A tyrosine sits near the middle of a helical patch on FliJ, a flagellar protein from Comamonadaceae, with glutamines to one side, charged residues to the other and a strip of leucines and phenylalanine alongside. A nanobody was modelled against this patch and altered by a script, with each trial compared against the baseline, the best design up to that point. All the structures and binding effects here came from prediction, and none was measured.

Target sequence: MTAHKSILLAIDLAAAQREQAQAQLQKARQTDAHAQGQMQQLQDYLQETEQRWMKGAQASTSPELLHHHYQFTTRLNQAMALQSGVLQGSRARVEAAQQHLLSVEIRLASFKKLLANRRATQVDIERRREQRQTDEFANLQTQRRQRIQAENGL

Starting nanobody: QVQLVESGGGLVQAGGSLRLSCAASERISSFPAAGWFRQAPGKEREFVAAIIVVYGIPDYADSVKGRFTISRDNNKNTISLQMNSLKPEDTAVYYCAARTRFGRIRYSDSYDHWGQGTQVTVSS

This is the structural model for those sequences.
Amino acid sequence: MTAHKSILLAIDLAAAQREQAQAQLQKARQTDAHAQGQMQQLQDYLQETEQRWMKGAQASTSPELLHHHYQFTTRLNQAMALQSGVLQGSRARVEAAQQHLLSVEIRLASFKKLLANRRATQVDIERRREQRQTDEFANLQTQRRQRIQAENGL
Amino acid sequence: QVQLVESGGGLVQAGGSLRLSCAASERISSFPAAGWFRQAPGKEREFVAAIIVVYGIPDYADSVKGRFTISRDNNKNTISLQMNSLKPEDTAVYYCAARTRFGRIRYSDSYDHWGQGTQVTVSS
């Protein structure tokens, strides 16, 4: 029978859970970075569009060009609002994945400490048993010697 | 490895219409932006139209506003450019372009994947 088999199985399971949590965190971070890049693209595009509009307005502006400009910037601002919601979600998922990884790491460390404590206890129990057996053997040898001397003596 | 293939170019009389299509080897939804540039002989490549793919927001050069319409079809994995009221100055090689990283939408050096180009010739 393998001593500590259930703790060793728990360690193996927790280690696998840690690997899964690490992969989930990496994926969440990649998704968040993509969402941030998309927001940056929208922000940069709005800035570019405003700069081009200001240059064009110095030359001439028609009602049709003004209408198209406002329609375009309205859609862009609506997209930025939607992307802000996406970012809030992706940031929350990163935070949740970080907390999950931490919890799994704490659990793994606790199982490893439990195993070490049980191994140390088992070693100490065995040492105490061996010492008692050694003491009993020495006592029996002493009694045998005393009996032999009494028979021969006087 | 992204491949882009243009189709739909040709010869057309002024005032006519053409529809260009660009087929992508990967999902079009994975590109932050995609669009069309053109280059006439002796001129630099210039922006024509692009789309912010995830939100479907099109943008156009001033010279083509009202005449050209860019659209995407995620099911067919294509980007199309409907060109109406064509003028001789629209004569050029038209290139489909896409990119996998975020950047400036109207600038050709921000695009990392290009098609081979399709000739559009508008006769007077």
């Amino acid at each position: 029978m393998t001593a500590h088999k259930s703790i060793l199985l728990a360690i193996d399971l927790a280690a696998a859970q840690r690997e899964q949590a690490q992969a989930q965190l990496q994926k969440a971070r990649q998704t968040d970075a993509h969402a941030q890049g998309q927001m940056q693209q929208l922000q940069d595009y709005l800035q570019e569009t405003e700069q081009r509009w200001m240059k064009g307005a110095q030359a001439s502006t028609s009602p049709e060009l003004l209408h198209h400009h406002y329609q375009f910037t309205t859609r862009l601002n609506q997209a930025m609002a939607l992307q802000s919601g996406v970012l809030q979600g992706s940031r929350a998922r990163v935070e949740a994945a970080q907390q999950h990884l931490l919890s799994v790491e704490i659990r793994l460390a606790s199982f490893k400490k439990l195993l070490a404590n049980r191994r140390a206890t088992q070693v100490d129990i065995e040492r105490r048993r061996e010492q008692r057996q050694t003491d009993e053997f020495a006592n029996l040898q002493t009694q045998r010697r005393q009996r032999i001397q009494a028979e021969n003596g006087l | 490895q992204v491949q882009l293939v243009e189709s739909g170019g040709g010869l057309v009389q002024a005032g006519g219409s053409l529809r260009l299509s660009c087929a992508a080897s990967e999902r079009i939804s994975s590109f932050p932006a995609a669009g069309w540039f053109r280059q006439a002989p002796g001129k630099e490549r210039e922006f024509v139209a692009a789309i912010i793919v995830v939100y479907g927001i099109p943008d156009y050069a001033d010279s083509v506003k009202g005449r050209f319409t860019i659209s995407r079809d995620n099911n067919k994995n294509t980007i199309s450019l409907q060109m109406n009221s064509l003028k001789p100055e629209d004569t050029a090689v038209y290139y489909c372009a896409a990119r996998t990283r975020f950047g400036r939408i109207r600038y050709s050096d921000s695009y990392d994947h290009w098609g081979q180009g399709t000739q559009v010739t508008v006769s007077s």

Residues are numbered sequentially along each chain, with no antibody numbering scheme. At the start, the nanobody's CDR2 loop reached from the target's central Tyr45 across Leu42, Phe72 and Leu76 to Gln83. CDR3 ran along the target from His34 past Gln41 to Glu48 and Arg52.

The first trial swapped phenylalanine 31 to leucine in CDR1 and arginine 99 to lysine in CDR3. Phe31 had no consistent target contact, and Arg99 only grazed the target's Gln41. Predicted binding improved, and the pair entered the baseline. Neither new side chain gained a contact, but the backbone of the binder's Gly103 now hydrogen-bonded to Gln41, while some packing against the target's Gln38 and Glu48 was lost. The benefit may have come indirectly, through how the loops settled.

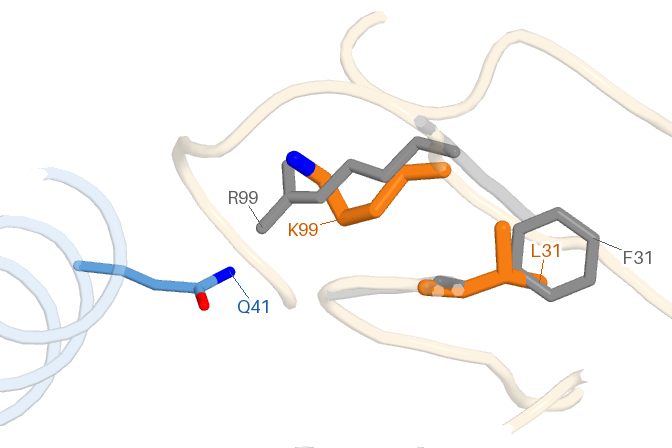
Arginine 99 to lysine and phenylalanine 31 to leucine near the target's Gln41, with old side chains gray, new ones orange and target residues blue. Each close-up shows one of several predicted models, with close polar atoms joined by dashes; a bond that most other predictions lack is treated as absent in the text.

Trial 2 changed proline 32 to phenylalanine and alanine 33 to asparagine in CDR1. The proline brushed the target's Gln41, and the alanine had no lasting contact. Predicted binding was essentially unchanged, so the baseline stayed. Phe32 lay against the target's His34, Gly37 and Gln38, and Asn33 just reached Gln41. The binder's Phe102, however, lost His34 and Gln38, suggesting that one ring had merely taken over from another.

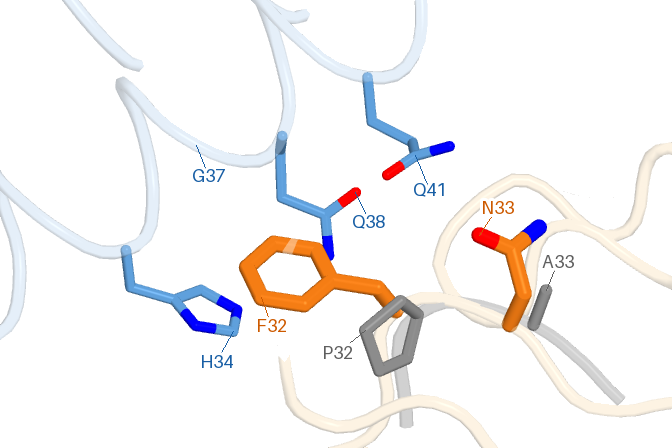
Proline 32 to phenylalanine and alanine 33 to asparagine, with the target's His34, Gly37, Gln38 and Gln41.

In trial 3, isoleucine 57 to serine in CDR2 came with tyrosine 107 to threonine in CDR3. Ile57 rested on the target's Phe72 and Leu76, while Tyr107 skimmed Glu48. The pair was predicted to destabilize the complex severely and was dropped. The nanobody could not be placed reliably, leaving no new contacts to read. Taking a greasy side chain off a greasy surface is a plausible cause, though the other swap may have contributed.

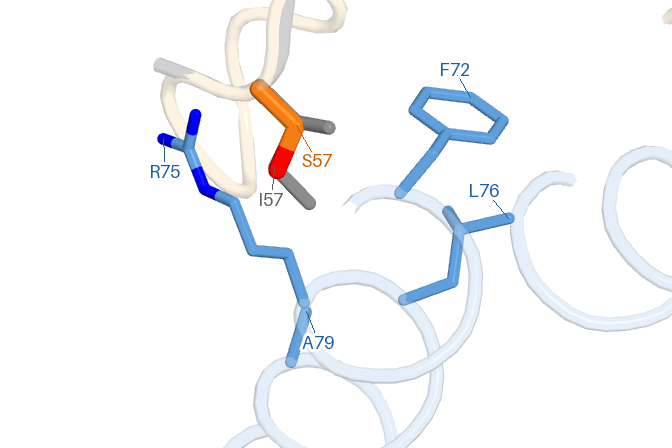
Isoleucine 57 to serine, with the variant overlaid on the earlier pose beside the target's Phe72, Arg75, Leu76 and Ala79.

Trial 4 made two CDR2 swaps, isoleucine 52 to leucine and valine 54 to serine. Ile52 sat against the target's Leu42 and Tyr45, and Val54 against Gln38. This variant was predicted to bind more tightly and became the baseline. Leu52 kept the Tyr45 contact, Ser54 hydrogen-bonded to Gln38, and the packing lost in the first trial returned. A hydroxyl may suit a glutamine's amide better than valine's methyl groups do, but the two swaps were never separated.

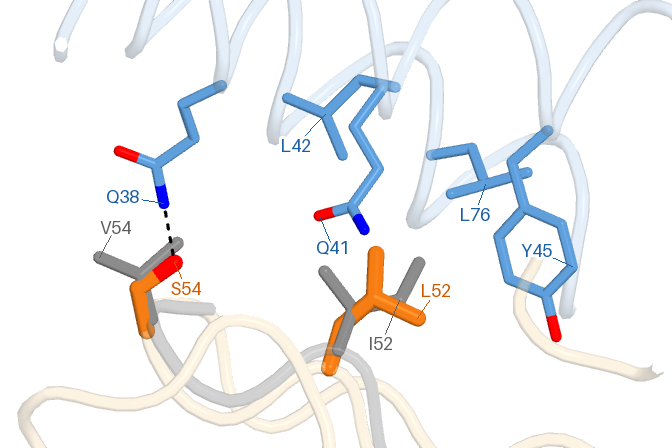
Isoleucine 52 to leucine and valine 54 to serine, among the target's Gln38, Gln41, Leu42, Tyr45 and Leu76.

Trial 5 swapped proline 58 to threonine, at a CDR2 position in light contact with the target's Phe72 and Arg75. Predicted binding was reduced, and the proline stayed. Thr58 still grazed Phe72, but its neighbors rearranged. The binder's Ser54 switched its hydrogen bond from the target's Gln38 to Gln41, and Gly56 lost its backbone bond to the target's Arg75. Threonine apparently favored a less suitable loop arrangement, despite added contacts with Gln41.

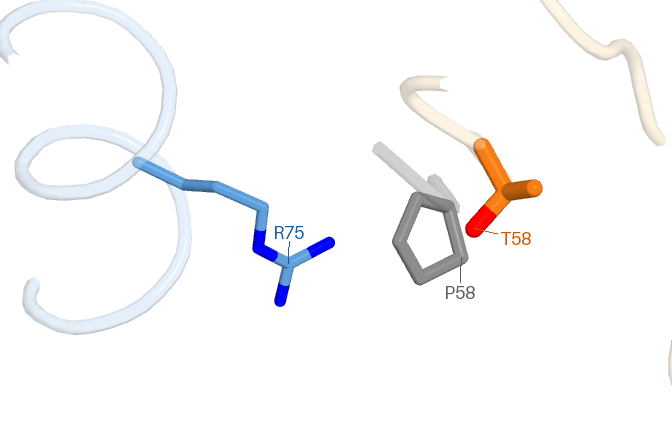
Proline 58 to threonine beside the target's Arg75.

Trial 6 paired serine 54 to asparagine with isoleucine 105 to leucine in CDR3. Ser54 hydrogen-bonded to the target's Gln38, and Ile105 leaned on Gln41 and Tyr45. Predicted binding was much weaker, and neither swap was kept. Asn54 hardly met Gln38, and Leu105 held only Tyr45. The binder's Tyr55 also loosened at the target's Leu82 and Gln83, and its Asp59 lost a hydrogen bond to Tyr45. Side-chain shape seemed to matter even where the chemistry was similar.

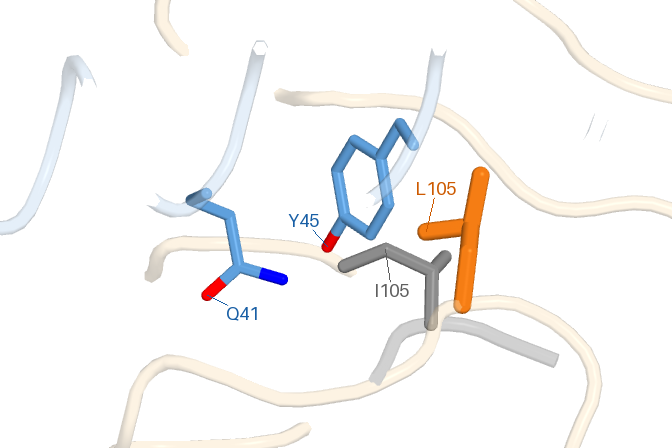
Isoleucine 105 to leucine, with the target's Gln41 and Tyr45.

Trial 7 changed aspartate 59 to tryptophan in CDR2 and arginine 106 to aspartate in CDR3. Asp59 hydrogen-bonded to the target's Tyr45, touched Phe72 and formed a salt bridge with Arg52. Arg106 lay against that same arginine despite their like charges. The swaps were predicted to destabilize the complex greatly and were discarded. Trp59 covered a broad area without those polar bonds. Asp106 formed its own salt bridge to Arg52 but sat near the target's negative Glu48, so it may have traded one repulsion for another.

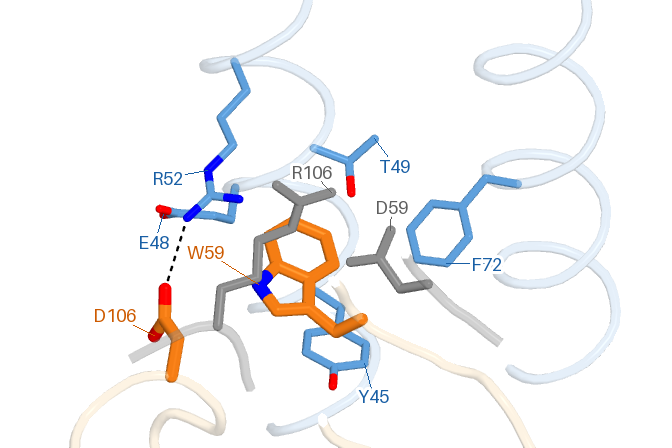
Aspartate 59 to tryptophan and arginine 106 to aspartate, facing the target's Tyr45, Glu48, Thr49, Arg52 and Phe72.

Trial 8 combined tyrosine 55 to phenylalanine in CDR2 with arginine 106 to isoleucine. Tyr55 nestled among the target's Gln38, Leu42, Ala79, Leu82 and Gln83, hydrogen-bonding to Gln83's side chain and backbone, while Arg106 lay along Arg52. The variant was predicted to bind more weakly, leaving the baseline in place. Phe55 kept most of the packing but had no hydroxyl to bond with Gln83, a likely cost. Ile106 touched Glu48 and Arg52, and its share of the result is unknown.

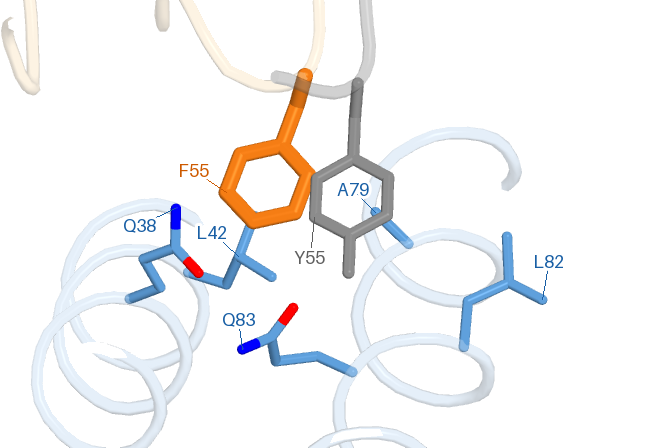
Tyrosine 55 to phenylalanine amid the target's Gln38, Leu42, Ala79, Leu82 and Gln83.

Trial 9 tried isoleucine 57 to serine with isoleucine 105 to valine. Ile57 covered the target's Phe72, Arg75 and Leu76, and Ile105 met Gln41 and Tyr45. Predicted binding was sharply reduced, and the pair was set aside. The nanobody adopted a different pose in which neither new residue held a stable contact. Shrinking both hydrophobic side chains probably removed too much of what located it.

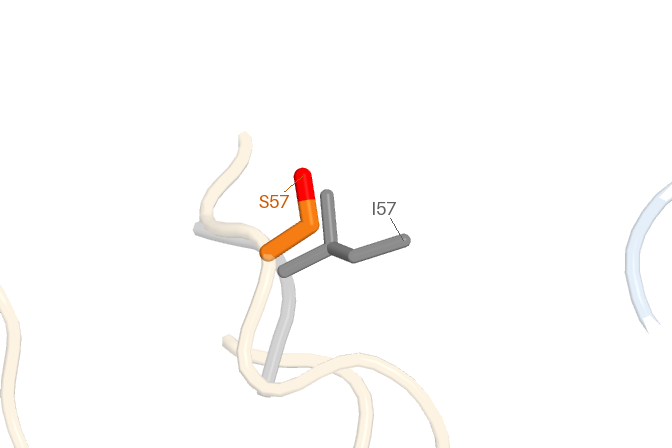
Isoleucine 57 to serine, with the old binder overlaid on the new pose and no target residue near enough to draw.

Trial 10 swapped proline 32 to asparagine alone, where the proline made only glancing contact with the target's Gln41. The swap was predicted to stabilize the complex and joined the baseline. Asn32 hydrogen-bonded to Gln41, although the binder's Ile105 stopped resting on that residue. An amide can both donate and accept hydrogen bonds, which likely made it a good partner for glutamine.

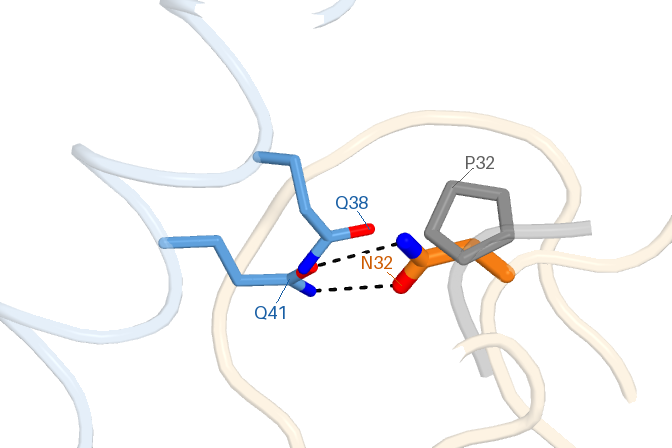
Proline 32 to asparagine near the target's Gln38 and Gln41.

Trial 11 changed phenylalanine 102 to alanine in CDR3. The ring had spread across the target's His34, Gly37, Gln38 and Gln41. Predicted binding was weaker, so Phe102 remained. Alanine reached only Gln41, and the binder's Tyr55 lost the target's Leu82 and its bond to the Gln83 backbone. Glycine leaves an open spot on a helix, which the ring probably filled far better than a methyl could.

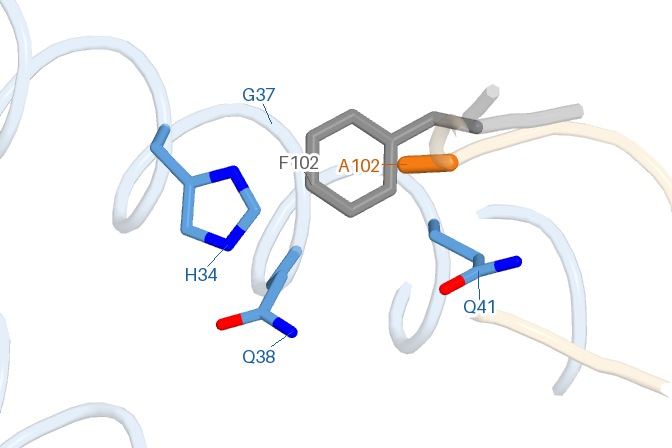
Phenylalanine 102 to alanine over the target's His34, Gly37, Gln38 and Gln41.

In trial 12, aspartate 59 to asparagine accompanied isoleucine 105 to valine. Both old residues touched the target's Tyr45, and Asp59 also hydrogen-bonded to it and met Phe72. The variant was predicted to bind far more weakly and was not kept. Val105 still reached Tyr45, but Asn59 only brushed the target's Arg52, and framework contacts with the target's Leu65 and His68 disappeared. Losing the carboxylate, a stronger hydrogen-bond acceptor than an amide, may have been responsible, though valine cannot be cleared.

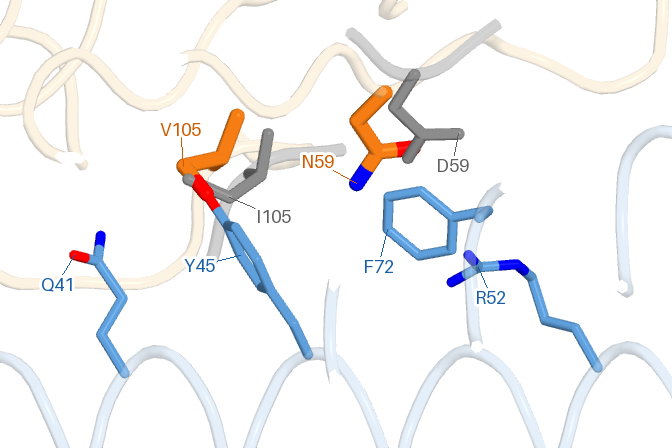
Aspartate 59 to asparagine and isoleucine 105 to valine, with the target's Gln41, Tyr45, Arg52 and Phe72.

Trial 13 swapped tyrosine 55 to serine and tyrosine 107 to tryptophan. Tyr55 filled the space by the target's Leu42, Ala79 and Leu82 and bonded to Gln83, whereas Tyr107 scarcely reached Glu48. Predicted binding was drastically reduced, and the baseline held. No dependable placement emerged. Serine has a hydroxyl but lacks tyrosine's reach and ring, a likely problem here, although the tryptophan could also have done harm.

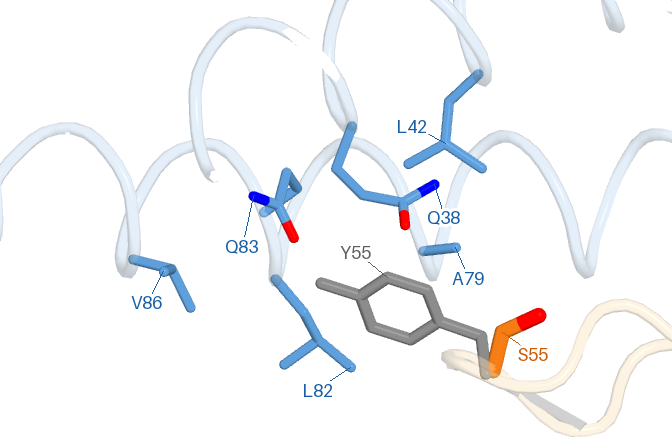
Tyrosine 55 to serine, with the variant overlaid on the earlier pose by the target's Gln38, Leu42, Ala79, Leu82, Gln83 and Val86.

Trial 14 changed glycine 56 to arginine and proline 58 to lysine in CDR2. The Gly56 backbone hydrogen-bonded to the target's Arg75, and Pro58 grazed Phe72 and Arg75. Predicted binding was about the same, and the baseline was retained. Arg56 found no steady partner and Lys58 skimmed Phe72, but the backbone of the binder's Tyr55 took over the bond to Arg75. That replacement may explain the tolerance.

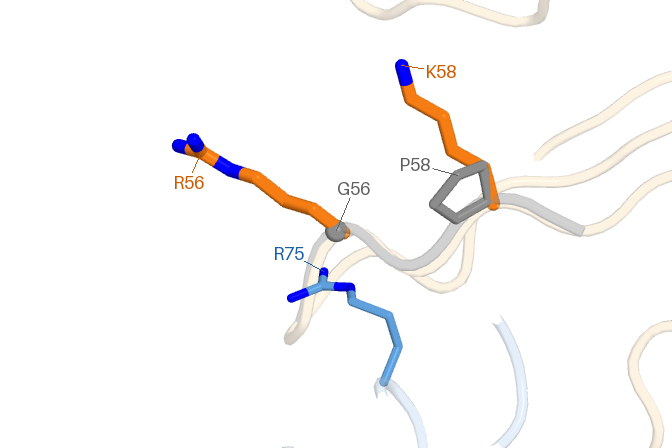
Glycine 56 to arginine and proline 58 to lysine beside the target's Arg75.

Trial 15 paired arginine 106 to serine with tyrosine 107 to tryptophan. Arg106 lay against the target's Arg52, and Tyr107 lightly met Glu48. Predicted binding was far weaker, and both swaps were dropped. Ser106 hydrogen-bonded to Glu48 and Arg52, the binder's Asp59 gained a salt bridge to Arg52, and Trp107 remained peripheral. Some packing on the target's Glu48 and Leu65 was lost, but the contacts do not explain so large a fall.

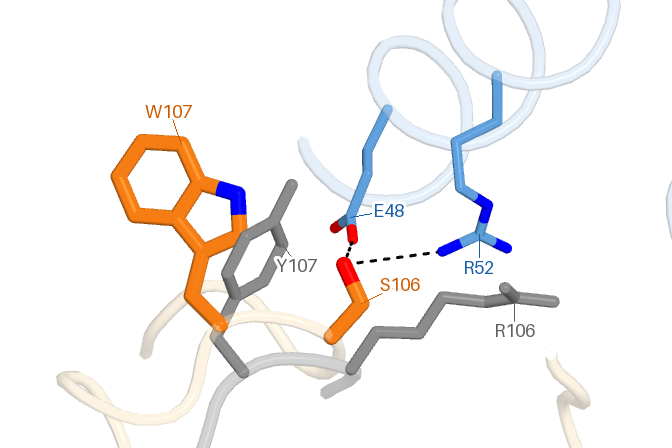
Arginine 106 to serine and tyrosine 107 to tryptophan, with the target's Glu48 and Arg52.

Trial 16 swapped leucine 52 to aspartate and glycine 56 to leucine. Leu52 sat loosely among the target's Gln38, Gln41, Leu42 and Tyr45, and Gly56 bonded to Arg75. The pair was predicted to destabilize the complex badly and was discarded. The nanobody had no trustworthy position on the target. Since position 56 had accepted arginine, burying a charge at 52 is the likelier cause, though that was not tested alone.

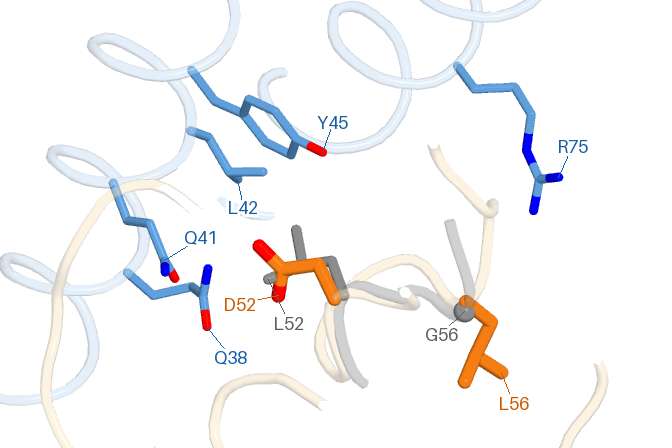
Leucine 52 to aspartate and glycine 56 to leucine, with the variant overlaid on the earlier pose near the target's Gln38, Gln41, Leu42, Tyr45 and Arg75.

The best design overall came from trial 10, carrying Leu31, Asn32, Leu52, Ser54 and Lys99. It was predicted to bind much more tightly than the starting nanobody, with moderate confidence in the modelled interface.

Final nanobody: QVQLVESGGGLVQAGGSLRLSCAASERISSLNAAGWFRQAPGKEREFVAAILVSYGIPDYADSVKGRFTISRDNNKNTISLQMNSLKPEDTAVYYCAAKTRFGRIRYSDSYDHWGQGTQVTVSS

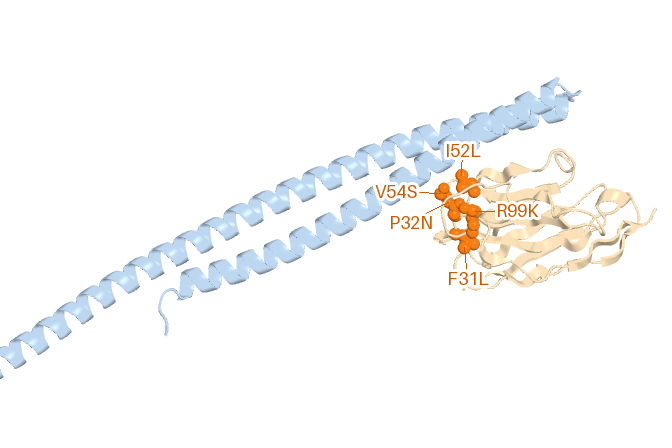
The whole final complex, with the target pale blue, the binder pale orange and side chains that differ from the start as orange spheres.

For this target, the predictions favored small polar partners for the glutamines: asparagine at binder position 32 for Gln41 and, less certainly, serine at 54 for Gln38. They favored aromatic rings at 102, over the target's Gly37, and at 55, where tyrosine could both cover Leu42 and bond to Gln83. Hydrophobic side chains suited 52, 57 and 105, facing the target's Tyr45, Phe72 and Leu76. Aspartate at 59 supplied a hydrogen bond to Tyr45, and arginine at 104 a salt bridge to Glu48.

The predictions argued against shrinking the hydrophobic and aromatic anchors, putting a charge at binder position 52, or placing threonine at 58. Every variant that replaced Asp59, Ile105, Arg106 or Tyr107 also lost predicted binding, even when it relieved an apparent charge clash. Those swaps always came in pairs, so the case for keeping each residue is suggestive rather than settled.